Scientist: The starting design is a 92-residue minibinder against a YHS domain-containing protein from Pseudomonadota.

Target: MCPSCGCSLVRLGIAEVQAVQLDHAGSTYFFCCQGCADIFQEQPDHFVEEVKDMHVCPSCLAEKPSAYTVSVAHNGQELRFCRCPHCAEVFAKDPDFYLDRLTGKTDFKGLFSESGSACC

Starting design: NALIRLLRRIAENSPSPAVRMSAYHQLHDIEELIEREGEEAVREIIARARREIAAARSDASLIRRLRRLEMSIRRFRFAKRLGGRHHHFLHQ

A model of the two together, with the target as the first chain:
């Protein structure tokens, strides 16, 4: 997830090899663009704090803080979904696809490429 | 809040699964935004979205208007996170 704008790279259709990368305080962060990386460097601890509790729903790719998620166990691992009642149900129909998409293992082009405008 | 009631009605009653899912997502997004920012801070987003969504005449139009609400919420969040600085993706 880009810590500056709060969008997941997968939702934007940005592969990690395309992402701007910075190391901060022993962790590696990925950014959707150089502009977000530049903004991050002005207040890195602030942006890290704002995204440390953020999760990405595997089904709809929504970015939510923990308080706005529901937890579902899958193969002994905790997955966090948005509170939409359908997202866990949709995931259960094809878990491997949604996990592969979430981790960048598919050719998914992002949610916004079809509209002709990017959110982030 | 009239937008919340409208979105809940759509999310529970639309015959279209795509419309129901989109309406649930926007309902939760707008409820979260109101809780974190206060209703007054987002009053213009609420008023515009209520008018646009109430006026939809087809499922395709309704989905586009729900998407427009999503974009308005995202722009508000970006402006807040970025301290008023414009992100180049906001202008594409």

How does the binder sit?

Colleague: The complexes are computed models, so every structure and binding outcome is a prediction rather than a measurement. The binder's second helix lies against target Lys64, Tyr68 and the stretch from Arg83 to His86. Its fourth helix runs from target Leu111 and Phe112, past Arg11, to the loop spanning Pro3 to Cys7. Its tail rests near target Ile14, Cys32 and Cys33.

Scientist: Is Arg81Tyr/His88Val expected to enhance or reduce affinity?

Colleague: It is expected to reduce it, so the start stays. Binder Arg81 hydrogen-bonds to the backbone of target Pro3 and Ser4 and forms a salt bridge with Glu50, while binder His88 touches target Cys33. The new design has no reliable placement, so neither change can be blamed alone.

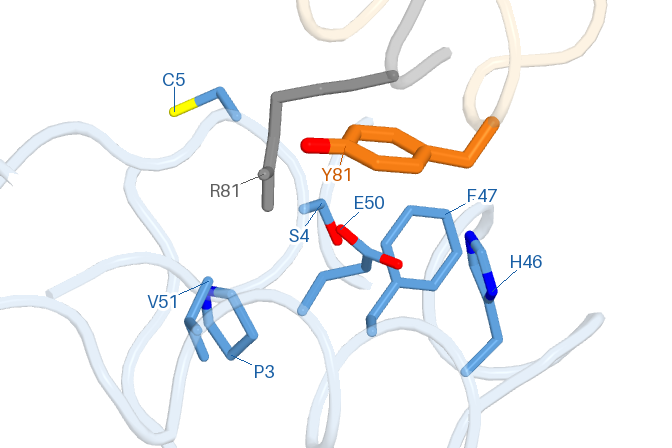
Arg81Tyr is shown with the old side chain in gray, the new in orange, and target residues including Pro3, Ser4 and Glu50 in blue. Here and below, any dashes link polar atoms that lie close in one sampled model; a bond that most other predictions lack is treated as absent in the text.

Scientist: Give me a call on Phe89Tyr: keep, cut, or indifferent?

Colleague: Indifferent; predicted binding is flat, so phenylalanine stays. Both rings in this tail position touch target Ile14 and Cys32, and tyrosine also reaches Leu12 without evident benefit.

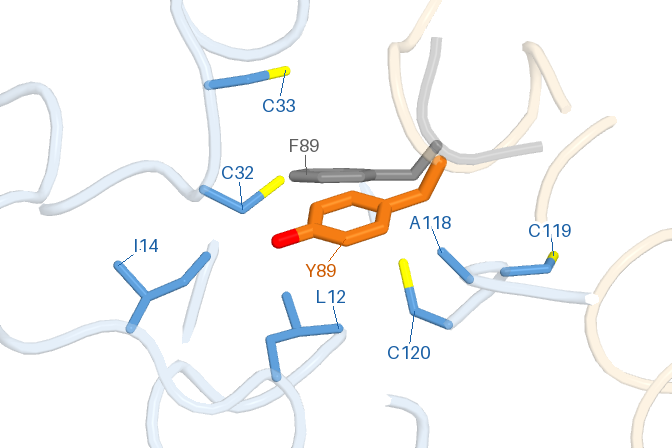
Phe89Tyr is shown with target Leu12, Ile14 and Cys32.

Scientist: Where does Arg74Ala/His88Trp stand relative to the best design so far?

Colleague: Level in predicted binding, so neither change is kept. In the fourth helix, alanine removes a positive charge beside target Arg11, but gives up contact with Phe112 and a salt bridge to Glu63. The tail's tryptophan keeps target Cys33 and adds Leu12. Gains and losses may cancel.

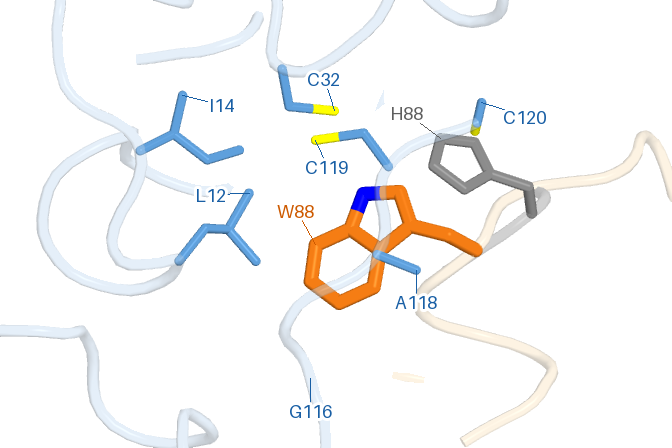
His88Trp is shown with target Leu12, Ile14 and Cys32.

Scientist: Judge Glu32Val: does binding drop?

Colleague: Yes, it is predicted to drop, so glutamate stays. From the second helix, Glu32 forms a salt bridge with target Lys64 and leans on Tyr68. The valine design has no dependable model, but a short, uncharged side chain cannot supply that bridge, which may explain the loss.

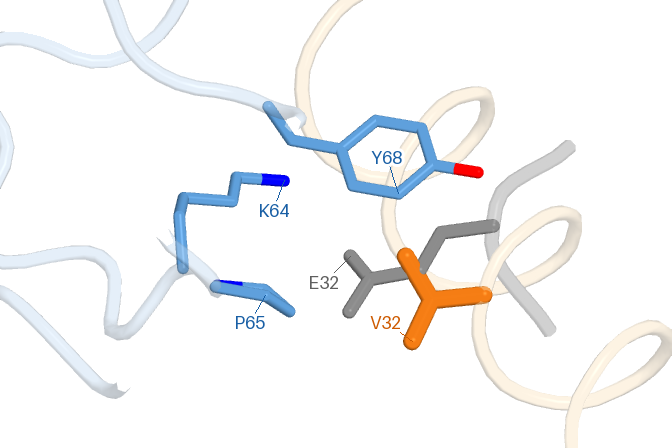
Glu32Val is shown with target Lys64, Pro65 and Tyr68.

Scientist: Should Phe89Trp raise or lower affinity?

Colleague: It is expected to do neither, and is set aside. The larger ring trades target Ile14 and Cys32 for Cys33, while binder Leu82 loses touch with target Ser4.

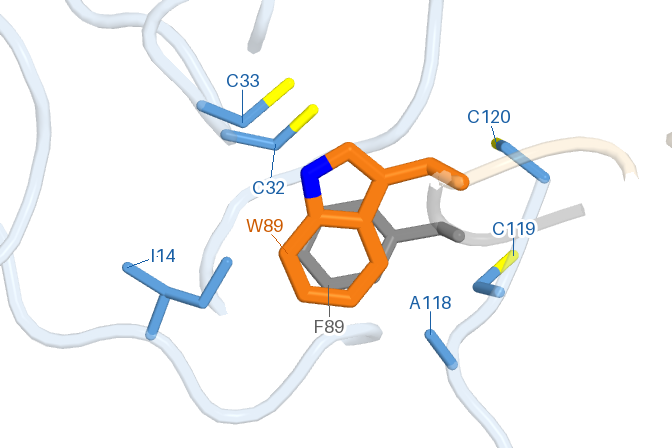
Phe89Trp is shown with target Ile14, Cys32 and Cys33.

Scientist: What is the call on Arg74Leu: keep, cut, or indifferent?

Colleague: Keep; predicted binding improves, making this the best design so far. Leucine forfeits the bridge to target Glu63 but still lies against Arg11 and Phe112. Binder Met21, His25 and Glu70 also gain contacts with target Val90, Cys87 and Phe112, respectively. Leucine probably relieves repulsion from target Arg11 while preserving packing that alanine is too small to provide.

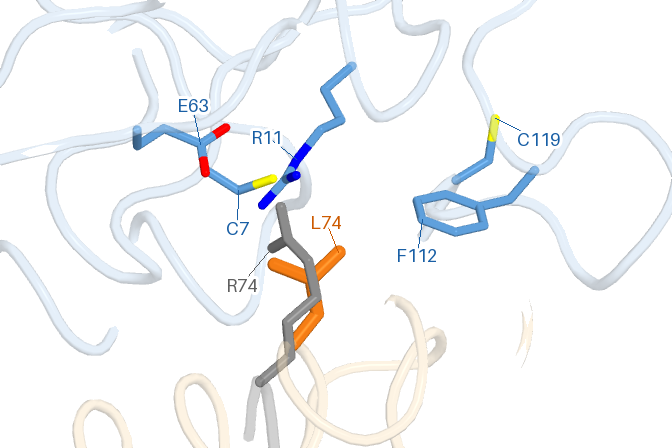
Arg74Leu is shown with target Arg11, Glu63 and Phe112.

Scientist: Where does adding Glu70Gln leave us against that design?

Colleague: Level, by prediction, so glutamate stays. This fourth-helix residue loses its salt bridge to target Arg11 and its contact with Phe112, and glutamine only grazes Arg11 and Leu111. Contacts gained elsewhere may compensate, or the bridge may contribute little.

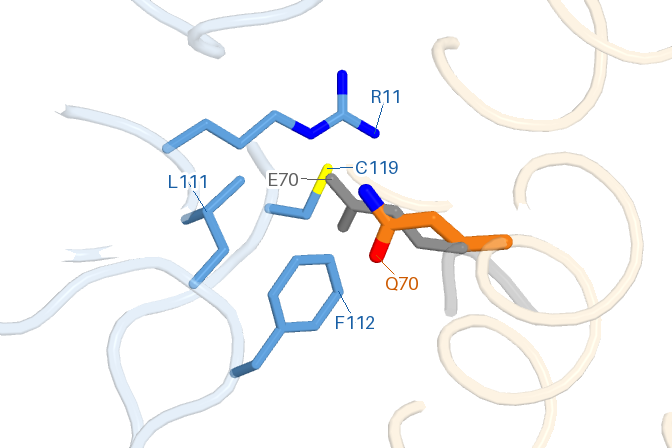
Glu70Gln is shown with target Arg11, Leu111 and Phe112.

Scientist: Judge His28Leu: does binding fall?

Colleague: No, predicted binding climbs, and the change joins Arg74Leu. In the second helix, histidine touches target Arg83, whereas leucine reaches both Arg83 and Cys84. Binder Glu35 also settles against target Tyr68. A nonpolar side chain plausibly fits better against the cysteine and the hydrocarbon part of the arginine.

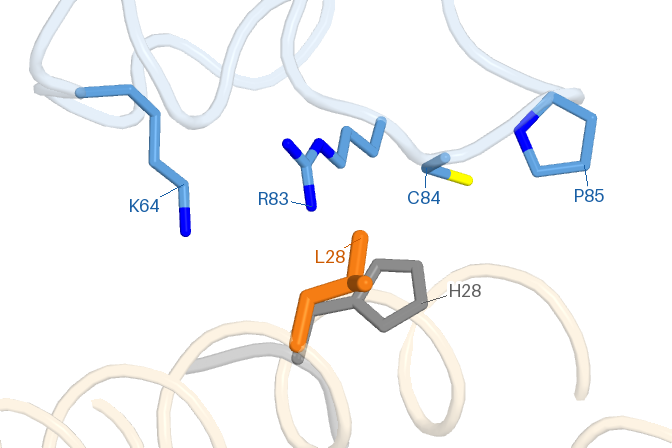
His28Leu is shown with target Arg83, Cys84 and Pro85.

Scientist: Is Met71Leu expected to strengthen or weaken binding?

Colleague: Neither is expected, so methionine remains. Both side chains reach target Phe112 from the fourth helix, suggesting that either hydrophobic shape suits its ring.

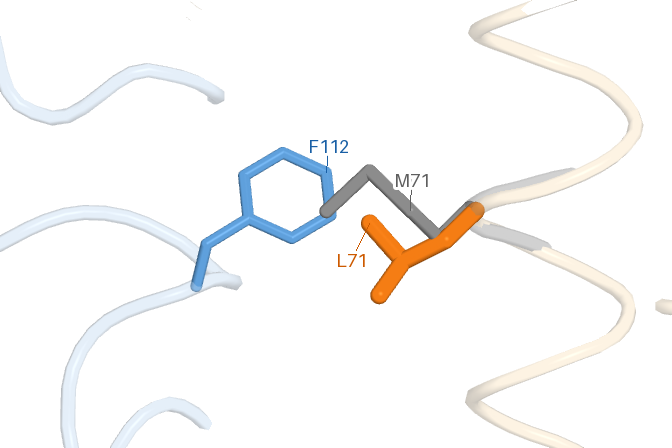
Met71Leu is shown with target Phe112.

Scientist: Keep, cut, or indifferent on Glu32Trp?

Colleague: Cut; modelled binding worsens. Tryptophan keeps contact with target Tyr68 and adds Met54 and Pro65, but loses the bridge to Lys64. Binder Glu35 also loses its packing against target Tyr68. Taken with the valine result, this suggests that charge pairing matters more here than added nonpolar surface.

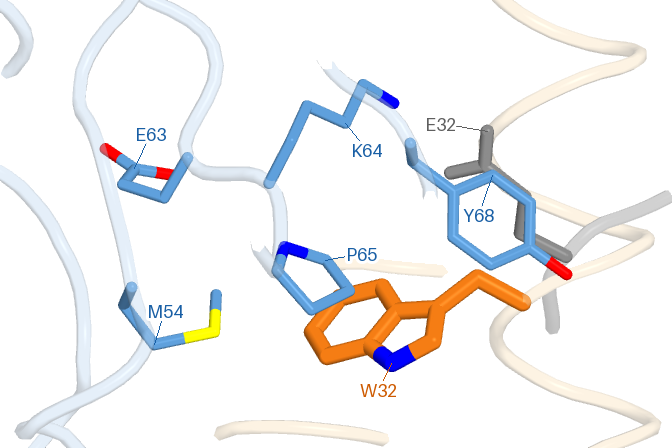
Glu32Trp is shown with target Met54, Lys64, Pro65 and Tyr68.

Scientist: How does Arg67Phe compare with the best design so far?

Colleague: It is level in predicted binding and is not adopted. Arginine, in the fourth helix, rests on target Phe112. Phenylalanine merely brushes that residue and Gly116, so the two rings apparently form no useful stack.

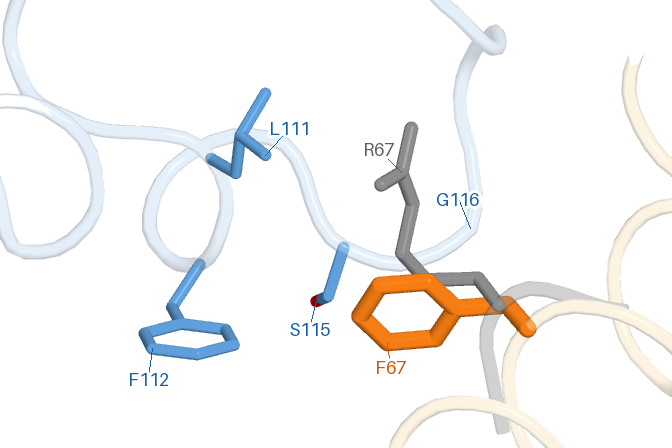
Arg67Phe is shown with target Leu111, Phe112 and Gly116.

Scientist: Does binding drop with Phe89Met?

Colleague: No, it is predicted to hold steady, and phenylalanine stays. Here the ring touches target Leu12 and Phe112, while methionine meets Ile14. Such shifting partners suggest a loosely placed tail.

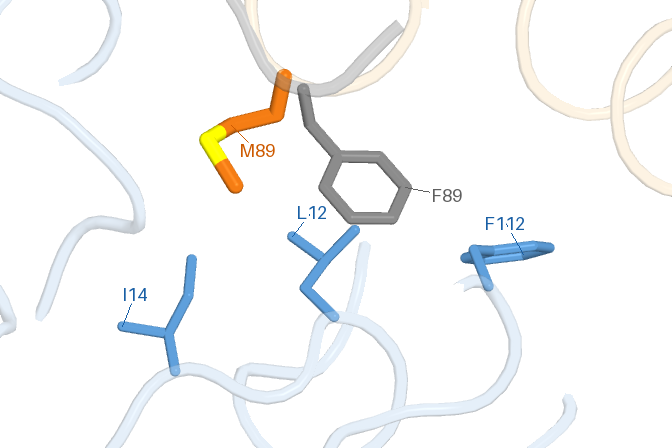
Phe89Met is shown with target Leu12, Ile14 and Phe112.

Scientist: Is Phe78Val expected to enhance or reduce affinity?

Colleague: It is expected to enhance it, and is carried forward. In the fourth helix, phenylalanine touches target Cys5 and Cys7, and valine only Cys5. Binder Arg77 gains a hydrogen bond to the backbone of target Glu63, and binder Phe89 reaches target Ala118, though binder Leu74 and Leu82 lose some packing. Less bulk may help the helix settle, but the contacts do not clearly explain the gain.

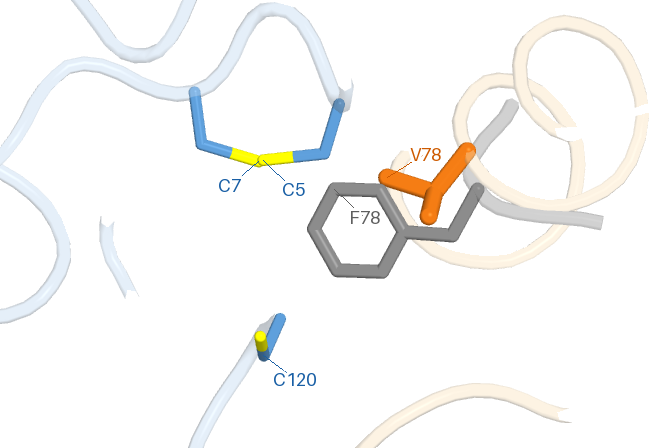
Phe78Val is shown with target Cys5, Cys7 and Cys120.

Scientist: Give me a call on Arg9Ser/Tyr24Trp.

Colleague: Indifferent; computed binding is flat, so neither is retained. Position 9, in the binder's first helix, makes no consistent target contact either way. In the second helix, tyrosine lies on target Cys84 and Pro85, and tryptophan shifts to Pro85 and His86.

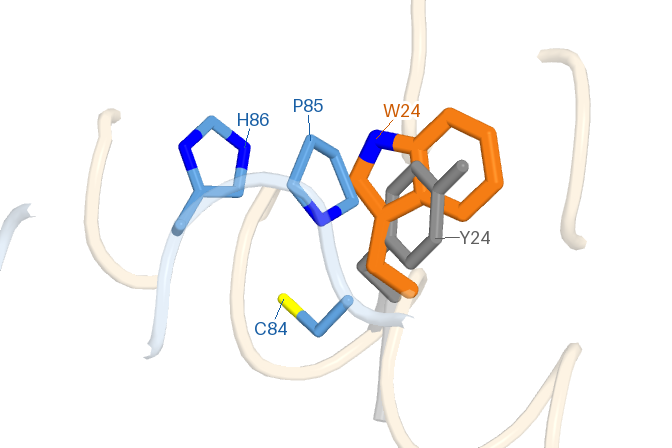
Tyr24Trp is shown with target Cys84, Pro85 and His86.

Scientist: Where does Asp29Glu stand against the best design so far?

Colleague: Level in the predictions, so aspartate stays. Either acid reaches from the second helix to pair with target Lys64, and the extra length seems to add nothing.

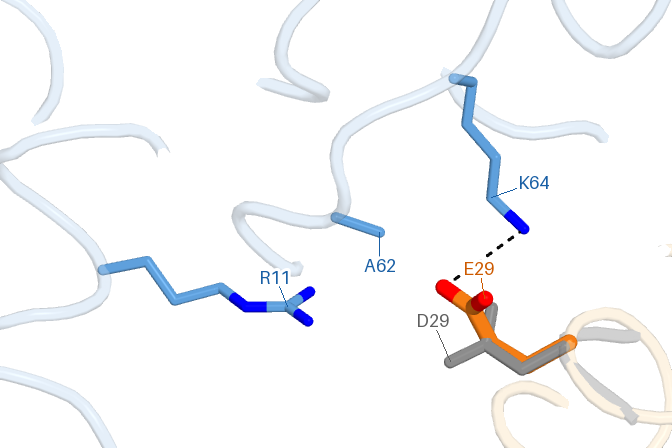
Asp29Glu is shown with target Arg11, Ala62 and Lys64.

Scientist: Judge Tyr24Ile/Arg81Lys: does binding drop?

Colleague: No, predicted binding climbs, and both are kept. Isoleucine holds target Cys84 but releases Pro85. Lysine preserves the hydrogen bonds to the backbone of target Pro3 and Ser4, and forms the salt bridge with Glu50 that arginine makes at the start but lacks in the preceding best design. Binder Leu82 regains target Cys5, while binder Arg77 loses its bond to target Glu63. The bridge may help, but neither change can be credited alone.

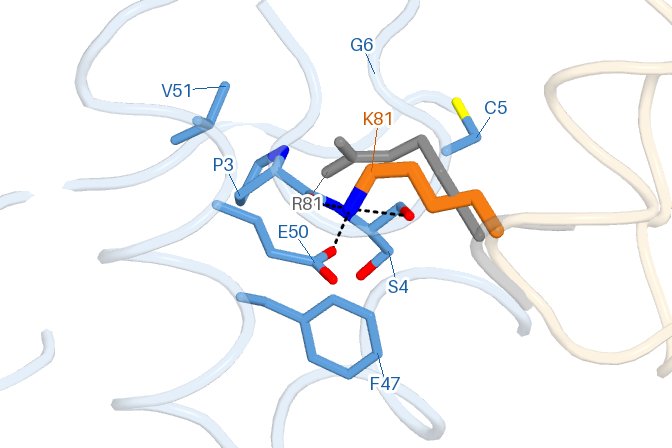
Arg81Lys is shown with target Pro3, Ser4, Cys5 and Glu50.

Scientist: Which design is best overall?

Colleague: The one carrying Tyr24Ile/His28Leu/Arg74Leu/Phe78Val/Arg81Lys. It is predicted to bind far better than the start, and its interface is modelled with confidence.

Final design: NALIRLLRRIAENSPSPAVRMSAIHQLLDIEELIEREGEEAVREIIARARREIAAARSDASLIRRLRRLEMSILRFRVAKKLGGRHHHFLHQ

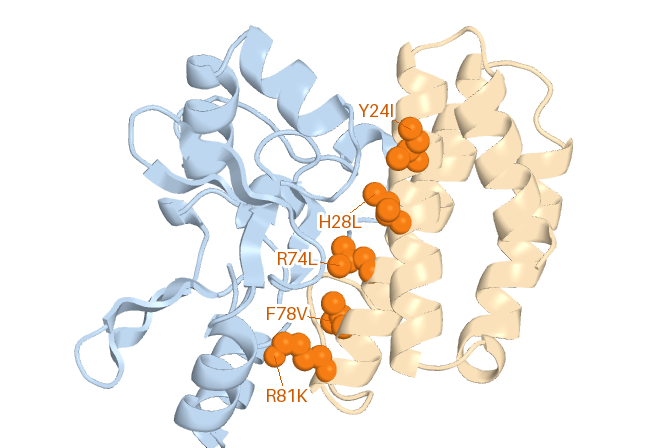
The final complex is shown with the target in pale blue, the binder in pale orange, and side chains that differ from the start as orange spheres.

Scientist: What does this target want from a binder?

Colleague: The predictions favor two helices that combine compact nonpolar side chains with well-placed charges. Binder Leu28 suits target Arg83 and Cys84, binder Leu74 suits target Cys7 and Phe112, and binder Val78 suits target Cys5. They also favor glutamate at binder position 32 facing target Lys64, with either acid at 29. Lysine at 81, reaching the target's backbone and Glu50, is favored together with isoleucine at 24.

They argue against uncharged replacements at binder position 32, arginine at 74 beside target Arg11, a bulky ring at 78, and the pair Arg81Tyr/His88Val. Binder positions 67, 70, 71 and 89 tolerate the changes tried, with no predicted gain.